# Designing a minibinder against a DUF4145 domain protein

The starting design was a 63-residue helical minibinder, set against a DUF4145 domain-containing protein from a Candidatus Pacearchaeota archaeon. All structures and binding outcomes described here came from computation, and none was measured.

Target sequence: MEDIIQEKISADHLLYVSLKYTKTGDVIINLILRWKSIINRCFDALLADAKKRKKIKEIPTIPKHRIEILKEMFKDNENVTKVIEVYEFFNKIQGLDKNVEHEYRKNLTLNVFYNGQWIAINMDKLKEYNALLESFISFVKQSF

Starting binder sequence: DEVEELKDAIVNGKGDVGEAFKRLNRLIQKAFEEGDKEGNQKAMSALMKAAKAVDAREKRKQQ

In silico complex, binder last:
Amino acid sequence: MEDIIQEKISADHLLYVSLKYTKTGDVIINLILRWKSIINRCFDALLADAKKRKKIKEIPTIPKHRIEILKEMFKDNENVTKVIEVYEFFNKIQGLDKNVEHEYRKNLTLNVFYNGQWIAINMDKLKEYNALLESFISFVKQSF
Amino acid sequence: DEVEELKDAIVNGKGDVGEAFKRLNRLIQKAFEEGDKEGNQKAMSALMKAAKAVDAREKRKQQ
Repeated sequence: MEDIIQEKISADHLLYVSLKYTKTGDVIINLILRWKSIINRCFDALLADAKKRKKIKEIPTIPKHRIEILKEMFKDNENVTKVIEVYEFFNKIQGLDKNVEHEYRKNLTLNVFYNGQWIAINMDKLKEYNALLESFISFVKQSF
Repeated sequence: DEVEELKDAIVNGKGDVGEAFKRLNRLIQKAFEEGDKEGNQKAMSALMKAAKAVDAREKRKQQ
């Protein structure tokens, strides 16, 4: 749990400080990759707890199987389901077609082509992702 | 040490401050990718100090 909190502090520095002084698509990607790592650590914690409580026999090593188990375990939890969807997007983002608008300006936008649609990642979208992540971390903390 | 040099350049307003921030962010990302927790903490601390100095400088210009 302490590692998750420390990584969140680092991500907050990117969101609130780096993007203030370095408004680039690269910093947006760096932030998303840190969020992906944080979410994955949270998934590890949830899977470890599930094995300890004998809700699963073993933790899968294949990433697709890990996600399938998490989807089934938390199918009735809308917040966790949304996080899993966001994680799947973050996990693919580096390989997707992208363009950047308004670099070095307050309306900086990273456009990403995902599942047949252009997704606009601006500051408002990043704050939306951050709020979702904070809610998810709180859920994970309460589970132990 | 490149992190400290970049922080000092930004704090003192020397050279291309924007480029120094970009380079600092690259070093932050490199530490993350390498799993270098000490390097990450050092580079993040430098970022925060640099940002504080720039903010103070901009605040003085508005007075």

The binder lay across a mostly helical surface. From its helix 2, F21 rested on the target's Y21, N25 hydrogen-bonded to S18 and T22, K22 reached Y104, Q29 met N30, and F32 covered L33, R34 and S37. From its helix 3, M44, L47 and M48 lined the target's stretch from S10 to V17, while A51 and V54 sat against Y21. Binder N40 hydrogen-bonded to target R34, and binder D55 formed a salt bridge with target K20.

Each step applied edits to the best design so far, initially this one. Edits always name binder residues.

## Around the target's Y21 and H13

The first step made V54A, which was predicted to match the starting design in binding the target. Alanine still packed on the target's Y21, as valine had, and binder D55 gained a backbone hydrogen bond with that tyrosine. Valine's extra methyl groups seemed dispensable here, but removing them brought no advantage, so the edit was not kept.

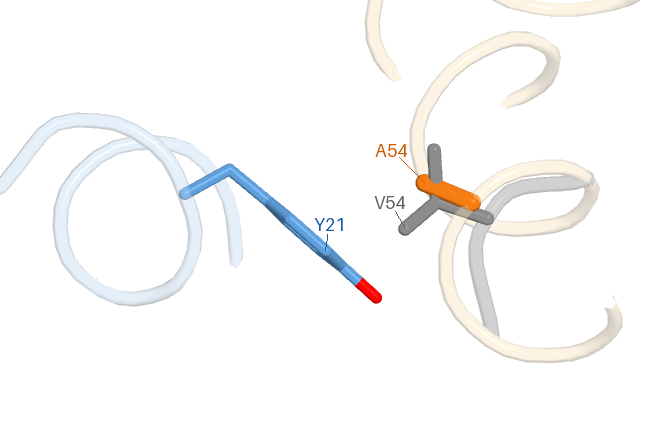
V54A beside target Y21, with the old side chain in gray, the new one in orange and target residues in blue. Only one of the repeated predictions is pictured each time, with dashes for its possible hydrogen bonds; the discussion ignores those that don't recur across predictions.

Where F21M/N25Q was made, predicted affinity fell sharply. Binder F21 had packed on target Y21, and N25 had bonded to S18 and T22 while touching V27, but the variant could not be placed with confidence. Methionine gives up a flat aromatic face, and glutamine carries its amide one carbon farther out. Either could have spoiled the fit, and the pair was dropped.

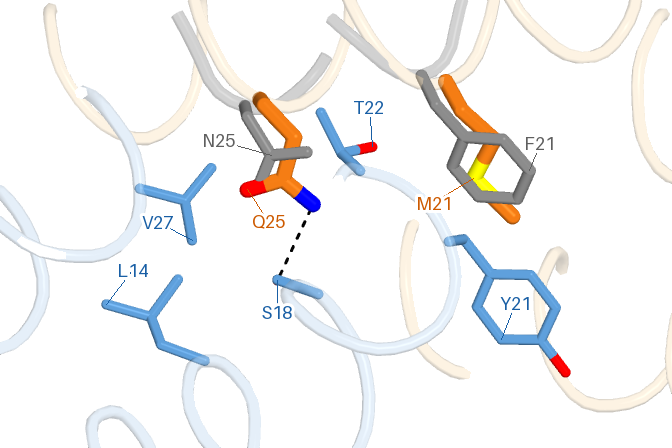
F21M/N25Q with target L14, S18, Y21, T22 and V27.

M44T was expected to make the binder far less potent than the best design so far. Methionine had stretched across the target's S10, H13 and L14, whereas the threonine variant had no reliable pose. A short, branched, partly polar side chain probably could not cover that surface, and threonine is also less comfortable in a helix. M44 stayed.

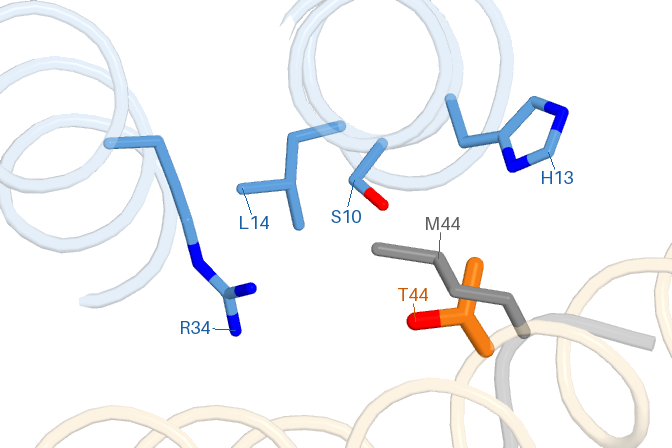
M44T with target S10, H13, L14 and R34.

For the binder carrying F21Y/K37A, modelled association was strongly disfavored relative to the best design so far. No dependable bound arrangement emerged. Binder K37, in helix 3, had made no steady target contact, so suspicion fell on the hydroxyl added to the ring that had lain against target Y21. K37A was not tested alone, however, and could have contributed. Neither edit was retained.

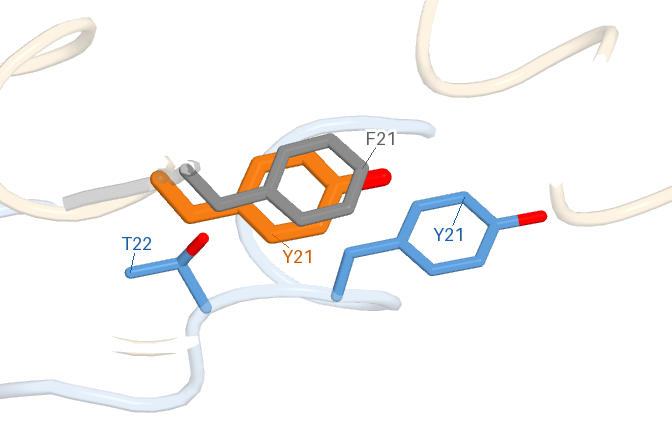
F21Y near target Y21 and T22.

## Helix 2 and the loop before it

Versus the best design so far, G13N/K22I was predicted to bind better, and both edits were carried forward. Binder position 13, in a loop, made no steady target contact as either glycine or asparagine. Binder K22 had packed on and hydrogen-bonded to target Y104, while isoleucine only grazed Y104 and T22. Nearby, binder N25 gained packing on target T22. The lysine's hydrogen bond was evidently expendable in this pair, but the modest contact changes did not establish which edit helped, or why.

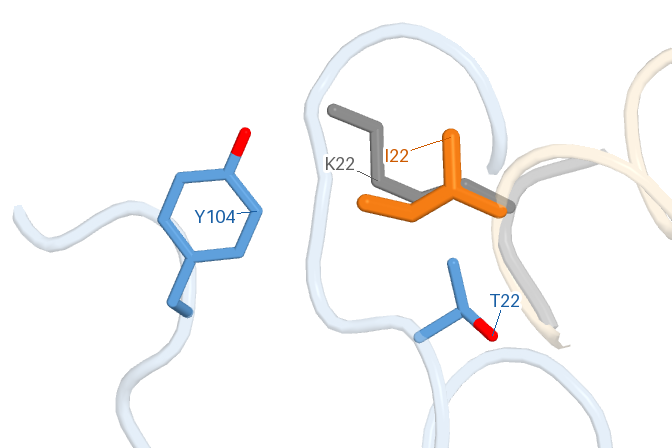
K22I with target T22 and Y104.

The next step introduced N25S/Q29N, which fell far short of the best design so far in predicted binding. Both helix 2 side chains became shorter, and the model no longer settled on a trustworthy complex. Serine may have been unable to span the target's S18, T22 and V27 as N25 had, while asparagine changed the reach toward target N30. The pair was discarded.

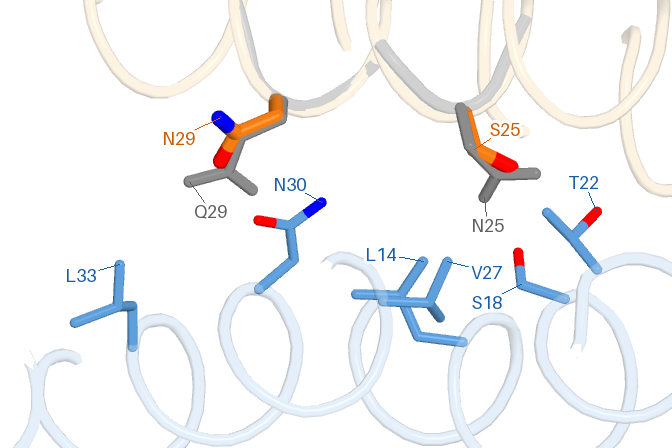
N25S/Q29N laid onto the earlier design's pose, with target L14, S18, T22, V27, N30 and L33.

With F32L, computed affinity dropped steeply. The phenylalanine had packed across the target's L33, R34 and S37, and with leucine the binder's placement became uncertain. Since leucine is also hydrophobic, greasiness alone seemed insufficient. The broad ring probably covered this patch, including the long side chain of R34, in a way a smaller branched group could not. F32 was retained.

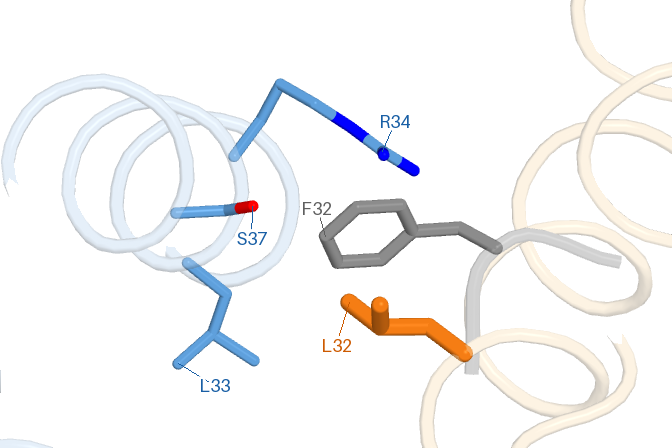
F32L with target L33, R34 and S37.

## Along helix 3

V54A, tried again on the G13N/K22I background, was expected to leave the binder about as potent as the best design so far. Alanine again kept the packing on target Y21. Binder D55 gained hydrogen bonding to that tyrosine, partly through the backbone, and binder I22 packed on target T22. These added contacts brought no clear benefit, and valine stayed.

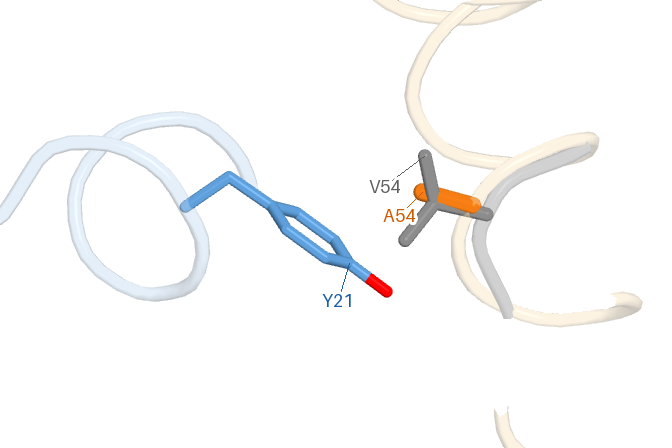
V54A against target Y21.

For the binder carrying S45D/V54A, predicted association was on par with the best design so far. Binder position 45 had no steady target contact as serine or aspartate, which may explain why a new negative charge was tolerated. A54 packed on target Y21 as valine had, and the backbone hydrogen bond between binder D55 and that tyrosine reappeared. Neither edit was adopted.

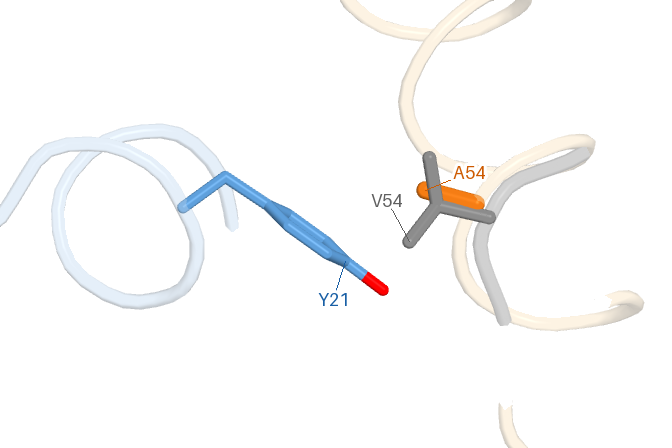
V54A and target Y21 in the S45D/V54A variant.

## Near the target's N30, V17 and R34

Versus the best design so far, Q29N alone was predicted to bind worse. Glutamine had packed on target N30, and asparagine kept that contact and added a hydrogen bond, while binder M44 gained packing on target L14. These gains did not explain the decline, though asparagine's poorer fit to a helix might have. The loss was milder than with N25S/Q29N, suggesting that N25S had added to the damage there. Q29 stayed.

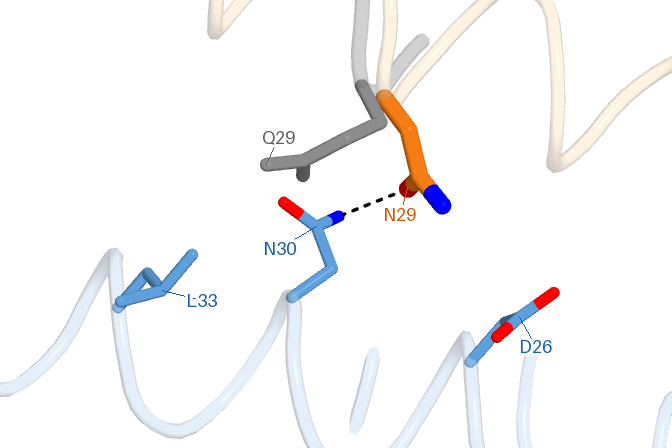
Q29N with target D26, N30 and L33.

The binder carrying L47I greatly underperformed the best design so far in modelled binding. Leucine had packed on target V17, but isoleucine touched S18 instead. Binder N25 lost its packing on target T22, although M44 gained some on L14. The two isomers differ in where they branch, so branching next to the backbone probably redirected the bulk away from V17 and disturbed the neighboring fit. The edit was rejected.

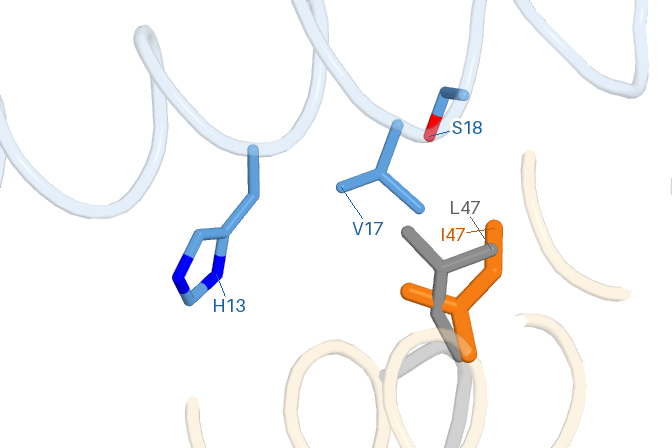
L47I with target H13, V17 and S18.

Where I28V was made, expected affinity fell a long way. Both side chains, in helix 2, only brushed target R34. The changes came elsewhere: binder L47 lost its packing on target V17, while binder I22, M44 and D55 gained contacts with target Y104, L14 and Y21, respectively. Isoleucine's extra carbon may have supported the arrangement of the binder's helices. As with L47I, a large predicted loss accompanied separation from V17, and I28 was kept.

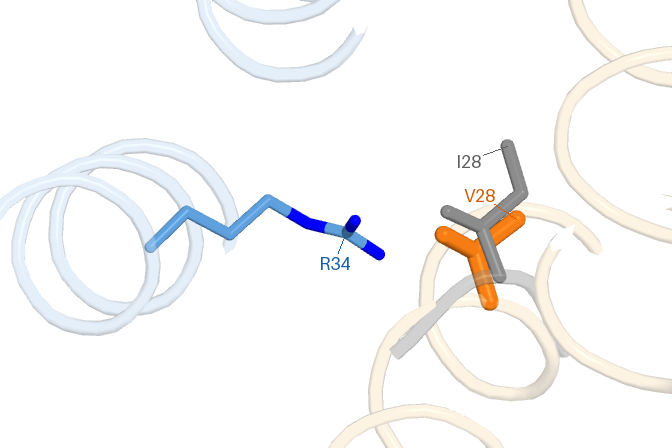
I28V beside target R34.

G39L was predicted to make the binder more potent than the best design so far, and it was carried forward. Neither glycine nor leucine at this helix 3 position made steady contact with the target. However, neighboring N40 gained a hydrogen bond to target S10, and M44 gained packing on target L14. Glycine is flexible and forms helices poorly, so leucine may have steadied the helix that presents these residues.

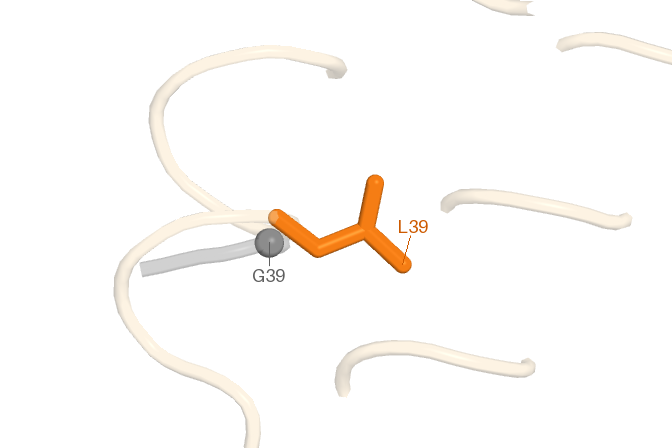
G39L, with no target residue close enough to be drawn.

## The contact face of helix 2

For the binder carrying F21S, computed association was heavily disfavored relative to the best design so far. The ring that had packed on target Y21 was gone, and no convincing pose was found. A small polar serine presumably left the tyrosine uncovered. This single edit showed that changing binder position 21 could be enough to undo the predicted interface, and it was not kept.

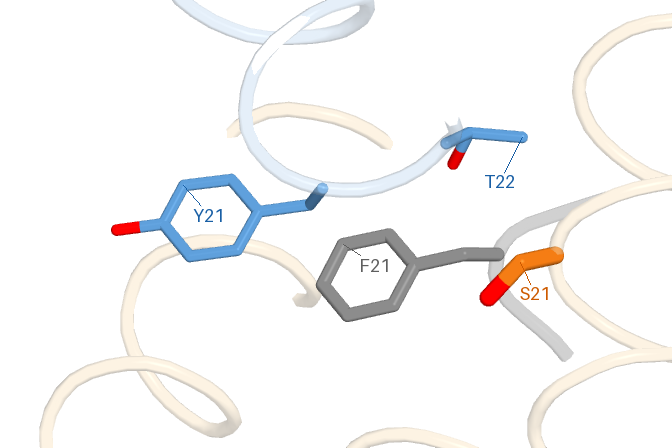
F21S near target Y21 and T22.

Versus the best design so far, F21Q/M48T was predicted to bind far worse. Binder F21 had covered target Y21, and M48 had lain across H13 and V17, but the variant's position could not be resolved reliably. Both edits traded hydrophobic surface for polar groups. Given the result for F21S, losing the ring might have sufficed, so the cost of M48T remained unknown. Both were dropped.

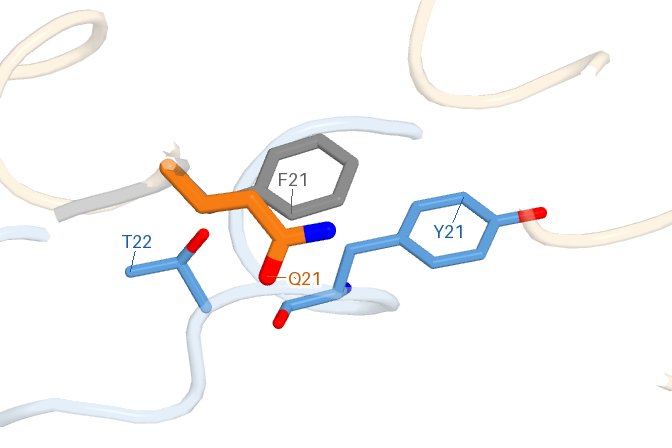
F21Q near target Y21 and T22.

The variant with N25D/F32W lagged far behind the best design so far in predicted binding. Aspartate preserved asparagine's contacts with the target's S18, T22 and V27. Tryptophan still covered L33, R34 and S37 and added a hydrogen bond to target E7, while binder I22 gained packing on target T22. Yet binder I28 lost a backbone hydrogen bond with target R34, and binder N40 lost its bond to S10. The larger ring may have shifted the fit, or the new charge may have been costly to bury. The two effects could not be separated, and neither edit was kept.

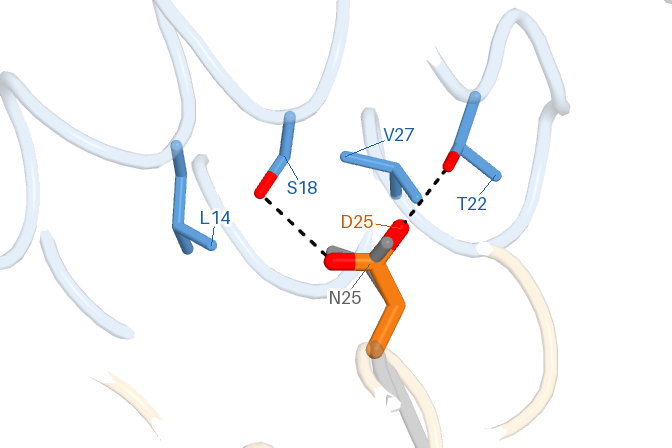
N25D with target L14, S18, T22 and V27.

## The interface as a whole

The best design overall carried G13N/K22I/G39L. It had a confidently modelled interface and was predicted to bind far better than the starting design, although none of the three edits lay at a main contact.

Final binder sequence: DEVEELKDAIVNNKGDVGEAFIRLNRLIQKAFEEGDKELNQKAMSALMKAAKAVDAREKRKQQ

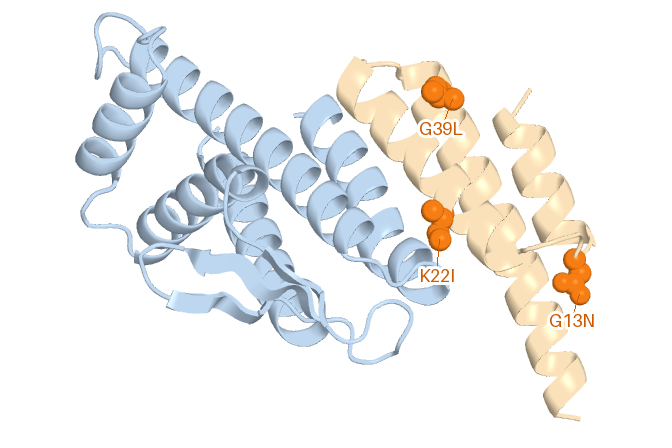
The whole final complex, with the target in pale blue, the binder in pale orange and side chains that differ from the start as orange spheres.

The predictions favored a binder with well-fitted hydrophobic side chains: phenylalanine at 21 against target Y21, phenylalanine at 32 over L33, R34 and S37, methionine at 44 across S10, H13 and L14, and leucine at 47 on V17. Binder M48 also covered target H13 and V17, though its importance was never isolated.

Among polar contacts, they favored glutamine at binder 29 beside target N30 and, on evidence from paired edits only, asparagine at 25 facing S18 and T22. Binder N40 bonding to target S10 and R34, A51 against Y21, and D55 paired with K20 completed the interface but were never varied.

Behind these contacts, the predictions favored isoleucine at binder 28 and leucine over glycine at 39, while position 54 accepted valine or alanine and 45 tolerated aspartate. They argued against replacing F21, shrinking the side chains at 28, 29, 32 or 44, moving the branch point at 47, or assuming that an extra hydrogen bond means a better binder.